The target is an ArsR/SmtB family metalloregulator, a transcription factor from Actinomycetota: MTPPSTSVLGSPESLCCAPLTDAAFSERDAEEIAGILGALSDPVRLRLFSIVASQDEVCSCHLEGPLARSQPTISHHTKVLADAGLIHGEKRGRWMWWSVVPERVAQVRQLLGGT

The starting binder is an antibody Fv: VH: QVQLQQSGPRLVRPSQTLSLTCAISGDSVSAKYTSWSWIRQSPSRGLEWLGRTFYVFMWNNYYAVSVKSRITVNPDTSRNQFTLQLNSVTPEDTALYYCAREKWNPETNELSEYWGQGTLVTVSS VL: QSALTQPASVSGSPGQSITISCTGTSSDVRIEDGVSWYQQHPDKAPKVLLYDVSKRPSGVSSRFSGSKSGNTASLTISGLQAEDQADYHCSSSEGVSITVFGGGTKLTVL

Predicted complex (target, then binder):
């Protein structure tokens, strides 16, 4: 188990990074972080992520109401979040179930300096 | 084994509501990993999926765009059936109507699908 | 005006392999990962042969196989038999929401 505090530049790849204010990012770390933040930079996607994060798992069929969006739009946004590694999807028949990737959430918290 | 028994009127007048029932035996309309659909078939349009209902923490319904303003699919757990209501019918709604169950095996991830016998509904004066 | 395009008819001789295509339009209807194929004999309800592009339900012969490339899905029937003479329909769906069907293909076994 690695300590989650005080990440340093050049640490093992998947678990970068120190808070934004601590040190300059490498080009590679900046690309990874920008991908994560870019995935969260859309108001609908941020709301979608928060709904998924608030529950153990969420069926795509239940995201339409809270977000006031159609399934094609939901599918687009879940794909963007999944490609960034923020959520994980499991297909059970016709039903797609979403959950957050805990390691990635911890990474974002650490990046922003939260406790 | 599942059986789906369809019933309902075979002649409906234009502007009226078409109502069909699909009675289920050998399964529950609220069963997990299961969805229930209405599909129709005509010579001019072929197969046309109309709508689907299923239970995941609550009842969920999806309808084809072409009929969305006129269609309701209602599950009934007490009678173990689901119904189709199609409002304001025209002769273009004349078709062979099927109900179908799609069941997903959670252990093998395998689909099993069963269709009712079909009900030919004619819409004319 | 089917949402998915299939050839109206195909034919083959016993023992041959045939392929039936199913193509989405480029507008609002595309071939998604929820592709199913159905066999329908006269006066019978359709029976599913394949789902999710290439998966076979229990009891369906391995002579039926499926694939997808770009906006086209394909059903291949190998070792054609007389009882394969039927109508074949494709469908495409995105998860739980919309399902659309092709116009159907009549297969004649010569």
């Amino acid at each position: 188990m690695t300590p989650p505090s005080t990440s340093v530049l050049g640490s093992p790849e998947s678990l970068c990074c120190a808070p934004l204010t601590d040190a300059a990012f490498s080009e590679r770390d900046a690309e990874e972080i920008a991908g994560i933040l870019g995935a969260l930079s859309d108001p609908v996607r941020l709301r979608l992520f928060s709904i998924v994060a608030s529950q153990d798992e969420v069926c795509s069929c239940h995201l339409e109401g809270p977000l006031a969006r159609s399934q094609p739009t939901i599918s687009h946004h879940t794909k963007v979040l999944a490609d960034a590694g923020l959520i994980h999807g499991e297909k059970r028949g016709r039903w797609m179930w979403w959950s957050v990737v805990p390691e990635r959430v911890a990474q974002v918290r650490q990046l922003l300096g939260g406790t | 084994q599942v059986q789906l028994q369809q019933s309902g009127p075979r002649l409906v007048r234009p502007s009226q509501t078409l109502s069909l029932t699909c009675a289920i035996s050998g399964d529950s309309v609220s069963a997990k990993y299961t969805s229930w659909s209405w599909i129709r078939q005509s010579p001019s349009r072929g197969l046309e999926w109309l709508g689907r209902t299923f239970y995941v923490f609550m009842w969920n319904n999806y309808y084809a765009v072409s009929v969305k303003s006129r269609i309701t699919v209602n599950p009934d757990t007490s009678r173990n059936q689901f119904t189709l209501q199609l409002n304001s019918v025209t002769p273009e709604d004349t078709a062979l109507y099927y109900c179908a169950r799609e069941k997903w095996n959670p252990e093998t991830n395998e689909l099993s699908e069963y269709w009712g016998q079909g009900t030919l509904v004619t819409v004319s004066s | 005006q089917s949402a998915l395009t299939q050839p109206a008819s195909v034919s083959g001789s016993p023992g041959q392999s045939i392929t039936i295509s199913c193509t989405g339009t480029s507008s609002d209807v595309r071939i998604e990962d929820g592709v199913s194929w159905y066999q329908q004999h006269p006066d019978k309800a359709p029976k599913v042969l394949l789902y999710d592009v290439s998966k076979r339900p229990s009891g369906v012969s391995s002579r039926f196989s499926g694939s997808k490339s770009g906006n086209t899905a394909s059903l291949t029937i190998s070792g054609l038999q007389a009882e394969d003479q039927a109508d074949y329909h494709c469908s495409s769906s995105e998860g739980v929401s919309i399902t659309v069907f092709g116009g159907g293909t009549k297969l004649t076994v010569l």

Binder residues are marked VH or VL and numbered sequentially along each chain, not by an antibody scheme. Every structure here is a prediction, and every binding outcome is computed from those structures rather than measured.

The site brings together the target's helical residues Cys61, His62, Glu64, Gln71, Pro72 and Ser75, its strand residues Lys91, Arg92, Trp95 and Trp97, and a short loop of Gly93 and Arg94. In the starting design, CDR-H2 lies against Cys61, His62 and the tryptophans. CDR-H3 and CDR-L3 converge on Arg94, and CDR-L3 also reaches Gln71 and Ser75. Each mutant is built on the best design so far, called the current lead, and compared with it.

Introduced into the starting binder, VH Phe54→Met is a large setback for predicted binding. The phenylalanine, in CDR-H2, rests against target Cys61 and Trp95. Methionine is also hydrophobic, but it is flexible and has no flat ring to offer the tryptophan, which may be what matters. The mutant cannot be placed reliably on the target, so its contacts are unknown.

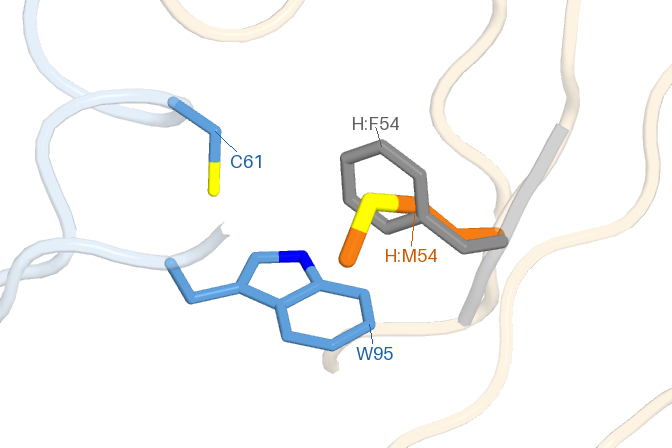
VH Phe54→Met is laid onto the earlier design's pose, with the old side chain in gray, the new one in orange, and target Cys61 and Trp95 in blue. Only one of the repeated predictions is pictured each time, with dashes for its possible hydrogen bonds; some don't hold up in repeat predictions, and the text doesn't count them.

The VL Glu94→Asp substitution reduces predicted affinity for the target. This CDR-L3 glutamate forms a hydrogen bond with target Ser75. Aspartate keeps the charge but is one methylene shorter, so it may fail to reach, although the modelled complex is too uncertain to confirm this. The glutamate stays.

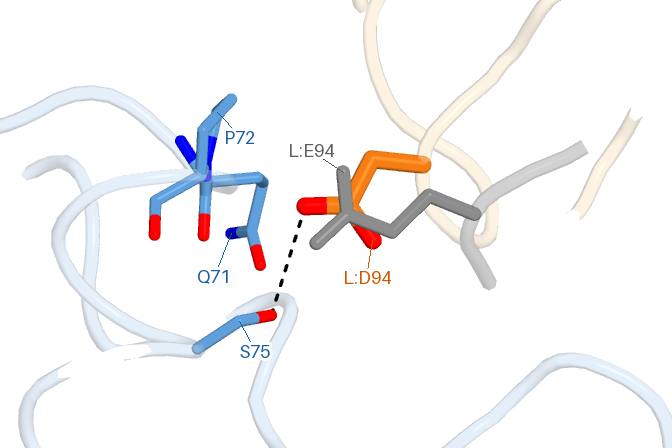
VL Glu94→Asp is shown with target Gln71, Pro72 and Ser75.

The binder carrying VH Phe54→Asp is predicted to underperform the current lead. A small charged group replaces the ring that lies against target Cys61 and Trp95, and it probably suits that largely nonpolar surface poorly. No dependable binding geometry emerges, which leaves unexplained why aspartate costs less than methionine. The starting design remains the current lead.

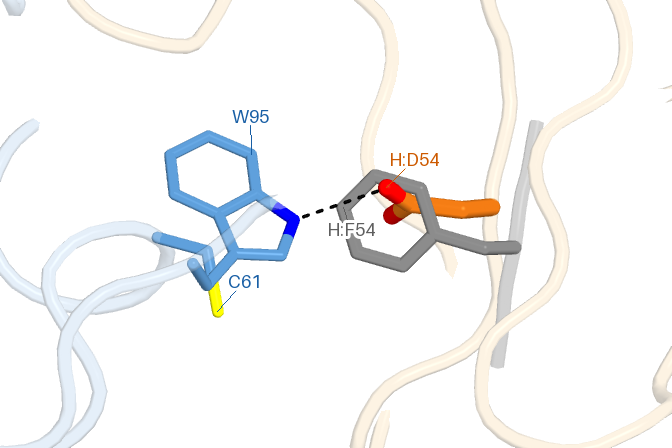
VH Phe54→Asp is shown with target Cys61 and Trp95.

The model suggests that VL Gly34→Phe leaves affinity for the target higher than before. The glycine, in CDR-L1, has no consistent contact with the target, whereas phenylalanine settles against Arg94. An aromatic ring is a good partner for arginine, and this added surface plausibly accounts for the gain.

Elsewhere, VH Asn60 gains a hydrogen bond to target His62, and VL Glu94 closes against Ser75. VH Arg52 stops pressing on target Arg94, which may ease repulsion between the positive charges. This mutant becomes the current lead.

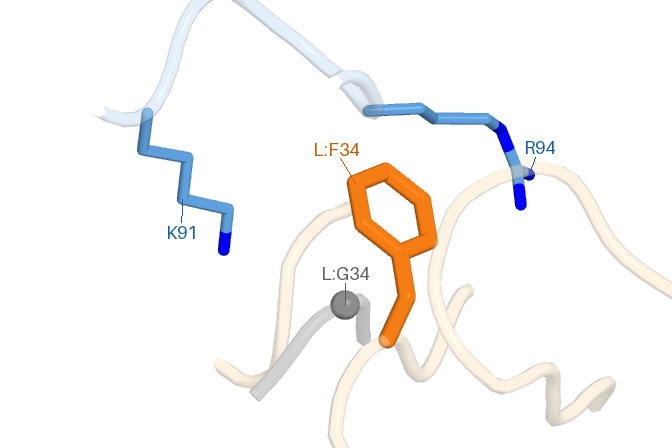
VL Gly34→Phe is shown with target Lys91 and Arg94.

What VH Thr34→Tyr does is sharply reduce predicted binding. The threonine, in CDR-H1, only grazes target Trp95. A much bulkier tyrosine may crowd that tryptophan or the neighbouring binder loops, but the mutant's placement is too doubtful to tell. A light contact need not mean there is room to fill, and the threonine is kept.

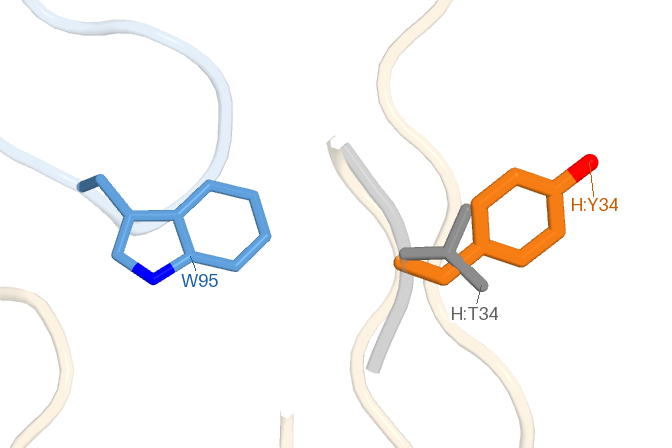
VH Thr34→Tyr is shown with target Trp95.

Relative to the current lead, VL Val96→Ile strengthens the modelled association with the target. At this CDR-L3 position both side chains lie against target Arg94 and Trp95, but with isoleucine the main chain also forms a hydrogen bond to the main chain of Arg94. The slightly larger side chain, still branched at its beta carbon, may seat the loop better. VH Tyr62 loses its contact with target Gln71, evidently a tolerable cost. The substitution is carried forward alongside VL Phe34.

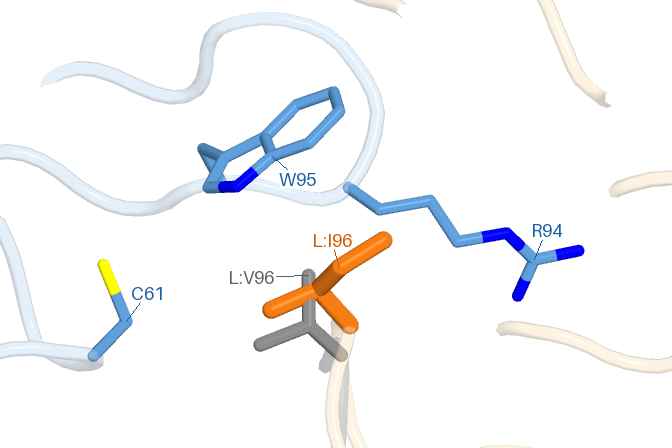
VL Val96→Ile is shown with target Cys61, Arg94 and Trp95.

Introduced into this binder, VL Glu94→Gly is a large setback for predicted binding. In the current lead, the glutamate lies along target Gln71 and Pro72 and hydrogen-bonds to Ser75. Glycine keeps none of these contacts and may also loosen CDR-L3. Taken with the aspartate mutant, this suggests that the position needs a side chain long enough to reach the helix.

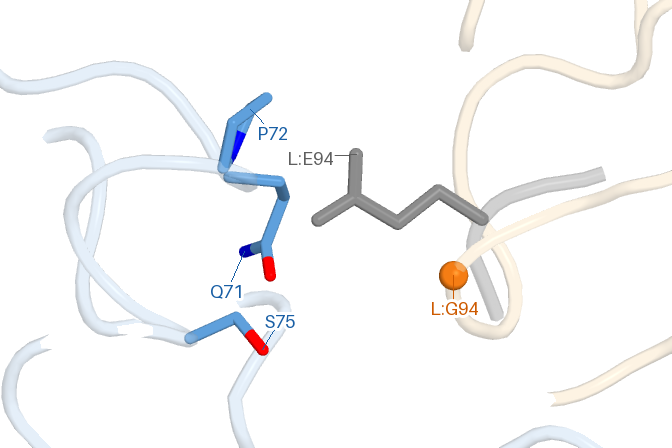
VL Glu94→Gly is shown with target Gln71, Pro72 and Ser75.

The VH Phe54→Val substitution greatly reduces predicted affinity. Valine is nonpolar but short, and it probably cannot span target Cys61 and Trp95 as the ring does. The prediction gives no trustworthy arrangement of the complex in which to check this. The current lead is unchanged.

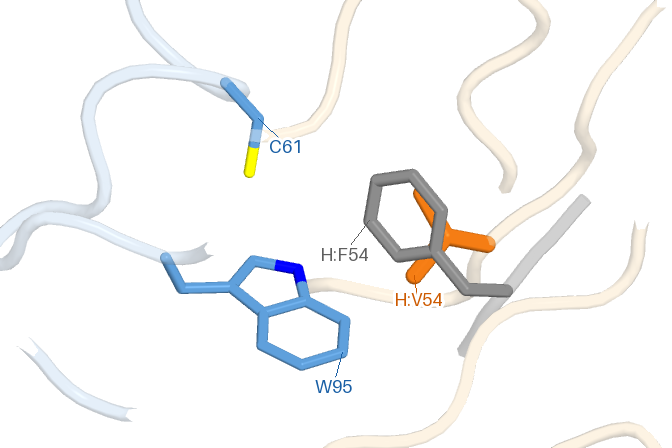
VH Phe54→Val is shown with target Cys61 and Trp95.

The binder carrying VH Phe57→Lys is predicted to outperform the current lead. This CDR-H2 position touches target His62 and Trp97 both before and after, so the contacts alone do not explain the gain. Lysine's long aliphatic stem can rest against aromatic rings, and its charged tip may benefit from solvent exposure or from target Glu57 in the vicinity, though no salt bridge is seen. VH Lys57 joins VL Phe34 and VL Ile96 in the current lead.

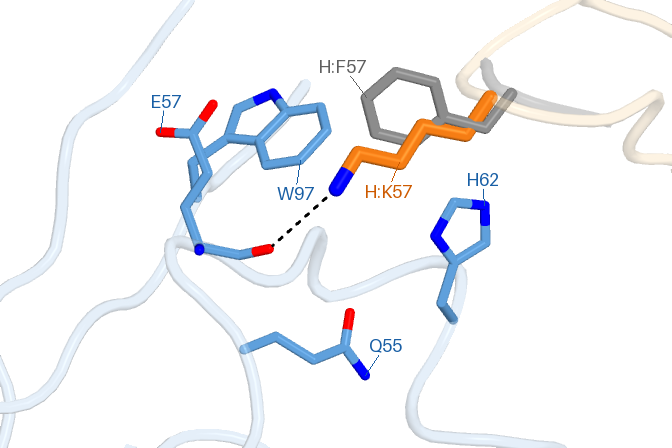
VH Phe57→Lys is shown with target Gln55, Glu57, His62 and Trp97.

The model suggests that VL Ile96→Pro leaves affinity far lower than before. Proline still touches target Arg94 and Trp95, but the main-chain hydrogen bond to Arg94 disappears. Proline has no amide hydrogen and restricts the backbone, and either property could cause that loss. In addition, VH Arg52 comes close to the like charge of target Arg94, and VH Tyr62 parts from Cys61. A new contact between VH Val56 and target Cys59 apparently does not compensate, so isoleucine stays.

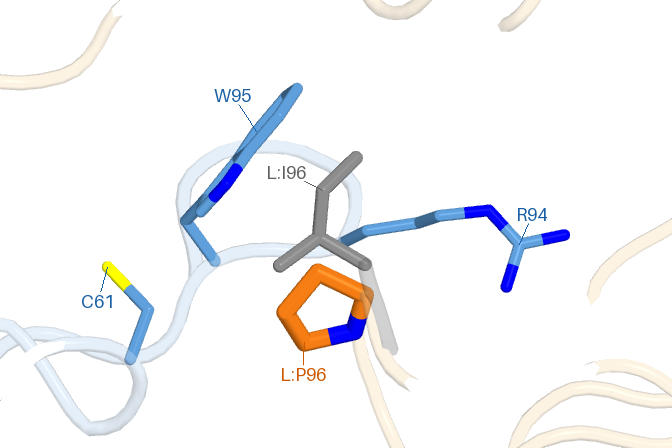
VL Ile96→Pro is shown with target Cys61, Arg94 and Trp95.

What VH Phe54→Val does, now in the presence of VH Lys57, is again sharply reduce predicted binding. The ring that meets target Cys61 and Trp95 is removed, and once more the complex cannot be modelled with confidence. The nearby lysine does not seem to make that ring dispensable.

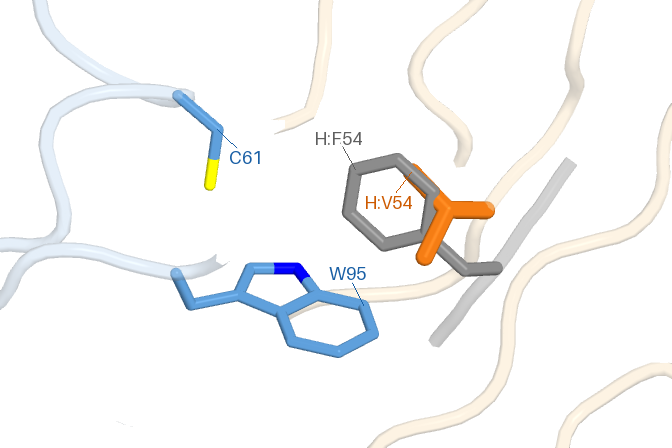
VH Phe54→Val is shown with target Cys61 and Trp95.

Relative to the current lead, VH Glu102→Asp weakens the modelled association. The glutamate, in CDR-H3, lies against target Arg94 and forms a salt bridge with it. Aspartate makes no lasting contact with the target, presumably because the same charge sits on too short an arm.

The surroundings also shift. VH Trp104 leaves target Arg92 and meets Arg94 and Trp95, VH Tyr33 picks up Arg92, and VL Ile96 loses its main-chain hydrogen bond to Arg94. The new packing does not appear to repay the lost polar interactions, and the glutamate is retained.

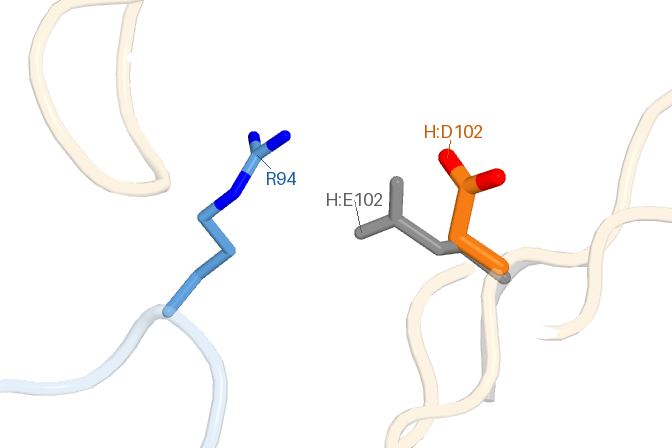
VH Glu102→Asp is shown with target Arg94.

Introduced into the current lead, which now includes VH Lys57, VL Glu94→Gly is a setback for predicted binding. The position again gives up its contacts with target Gln71, Pro72 and Ser75. This time VH Tyr62 settles against Gln71 and hydrogen-bonds to it, which may be why the penalty is milder than in the earlier background. The substitution is not kept.

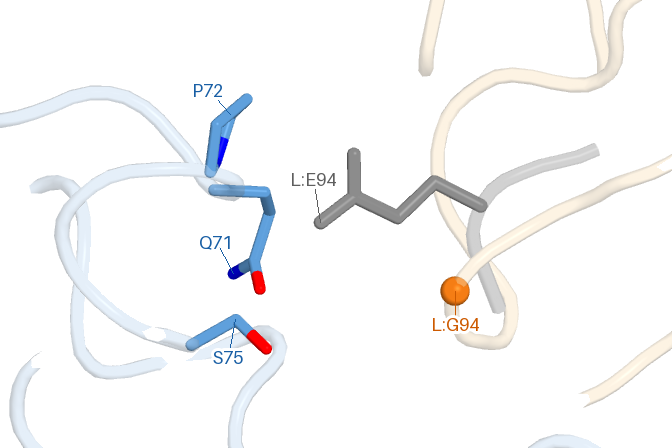
VL Glu94→Gly is shown with target Gln71, Pro72 and Ser75.

The VL Ile96→Met substitution reduces predicted affinity for the target. Methionine preserves the contacts with target Arg94 and Trp95, but the main-chain hydrogen bond is lost and VH Arg52 again approaches Arg94. Unlike proline, methionine has an amide hydrogen, so side-chain shape probably matters too. Of valine, isoleucine, proline and methionine, only isoleucine supports this bond in the models.

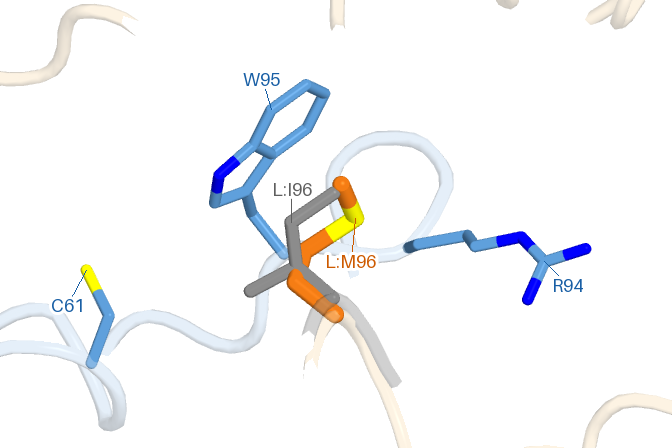
VL Ile96→Met is shown with target Cys61, Arg94 and Trp95.

The best design in the series carries VH Phe57→Lys / VL Gly34→Phe / VL Val96→Ile. Its predicted binding is far better than that of the starting design, and its interface is modelled with moderate confidence.

Its sequence is: VH: QVQLQQSGPRLVRPSQTLSLTCAISGDSVSAKYTSWSWIRQSPSRGLEWLGRTFYVKMWNNYYAVSVKSRITVNPDTSRNQFTLQLNSVTPEDTALYYCAREKWNPETNELSEYWGQGTLVTVSS VL: QSALTQPASVSGSPGQSITISCTGTSSDVRIEDFVSWYQQHPDKAPKVLLYDVSKRPSGVSSRFSGSKSGNTASLTISGLQAEDQADYHCSSSEGISITVFGGGTKLTVL

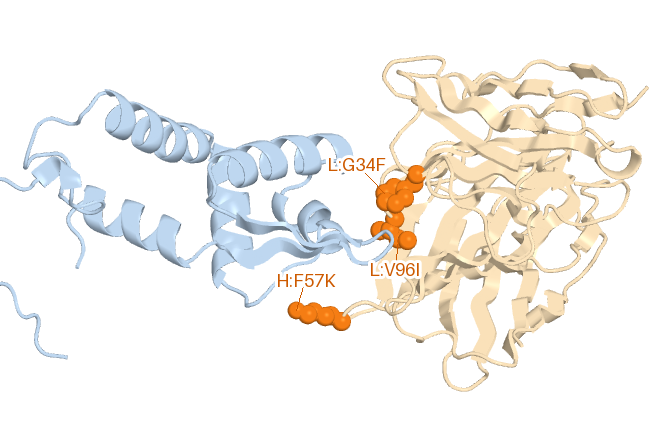
The whole final complex is shown with the target in pale blue, the binder in pale orange, and the side chains of VH Lys57, VL Phe34 and VL Ile96 as orange spheres.

Against this target, the predictions favor a binder that surrounds Arg94. That means an aromatic ring at VL 34, which also meets target Lys91 in the final model, a glutamate at VH 102 for the salt bridge, and isoleucine at VL 96 for packing combined with a main-chain hydrogen bond. They also favor phenylalanine at VH 54 against target Cys61 and Trp95, lysine over phenylalanine at VH 57 beside His62 and Trp97, and glutamate at VL 94 reaching Gln71, Pro72 and Ser75.

The predictions argue against shortening either glutamate, trading the VH 54 ring for methionine, valine or aspartate, placing a bulky tyrosine at VH 34, or putting proline or methionine at VL 96. Changes that bring VH Arg52 toward target Arg94 also look unfavorable. At the positions that carry this interface, conserving charge or hydrophobicity appears insufficient unless the side chain also has a suitable length and shape.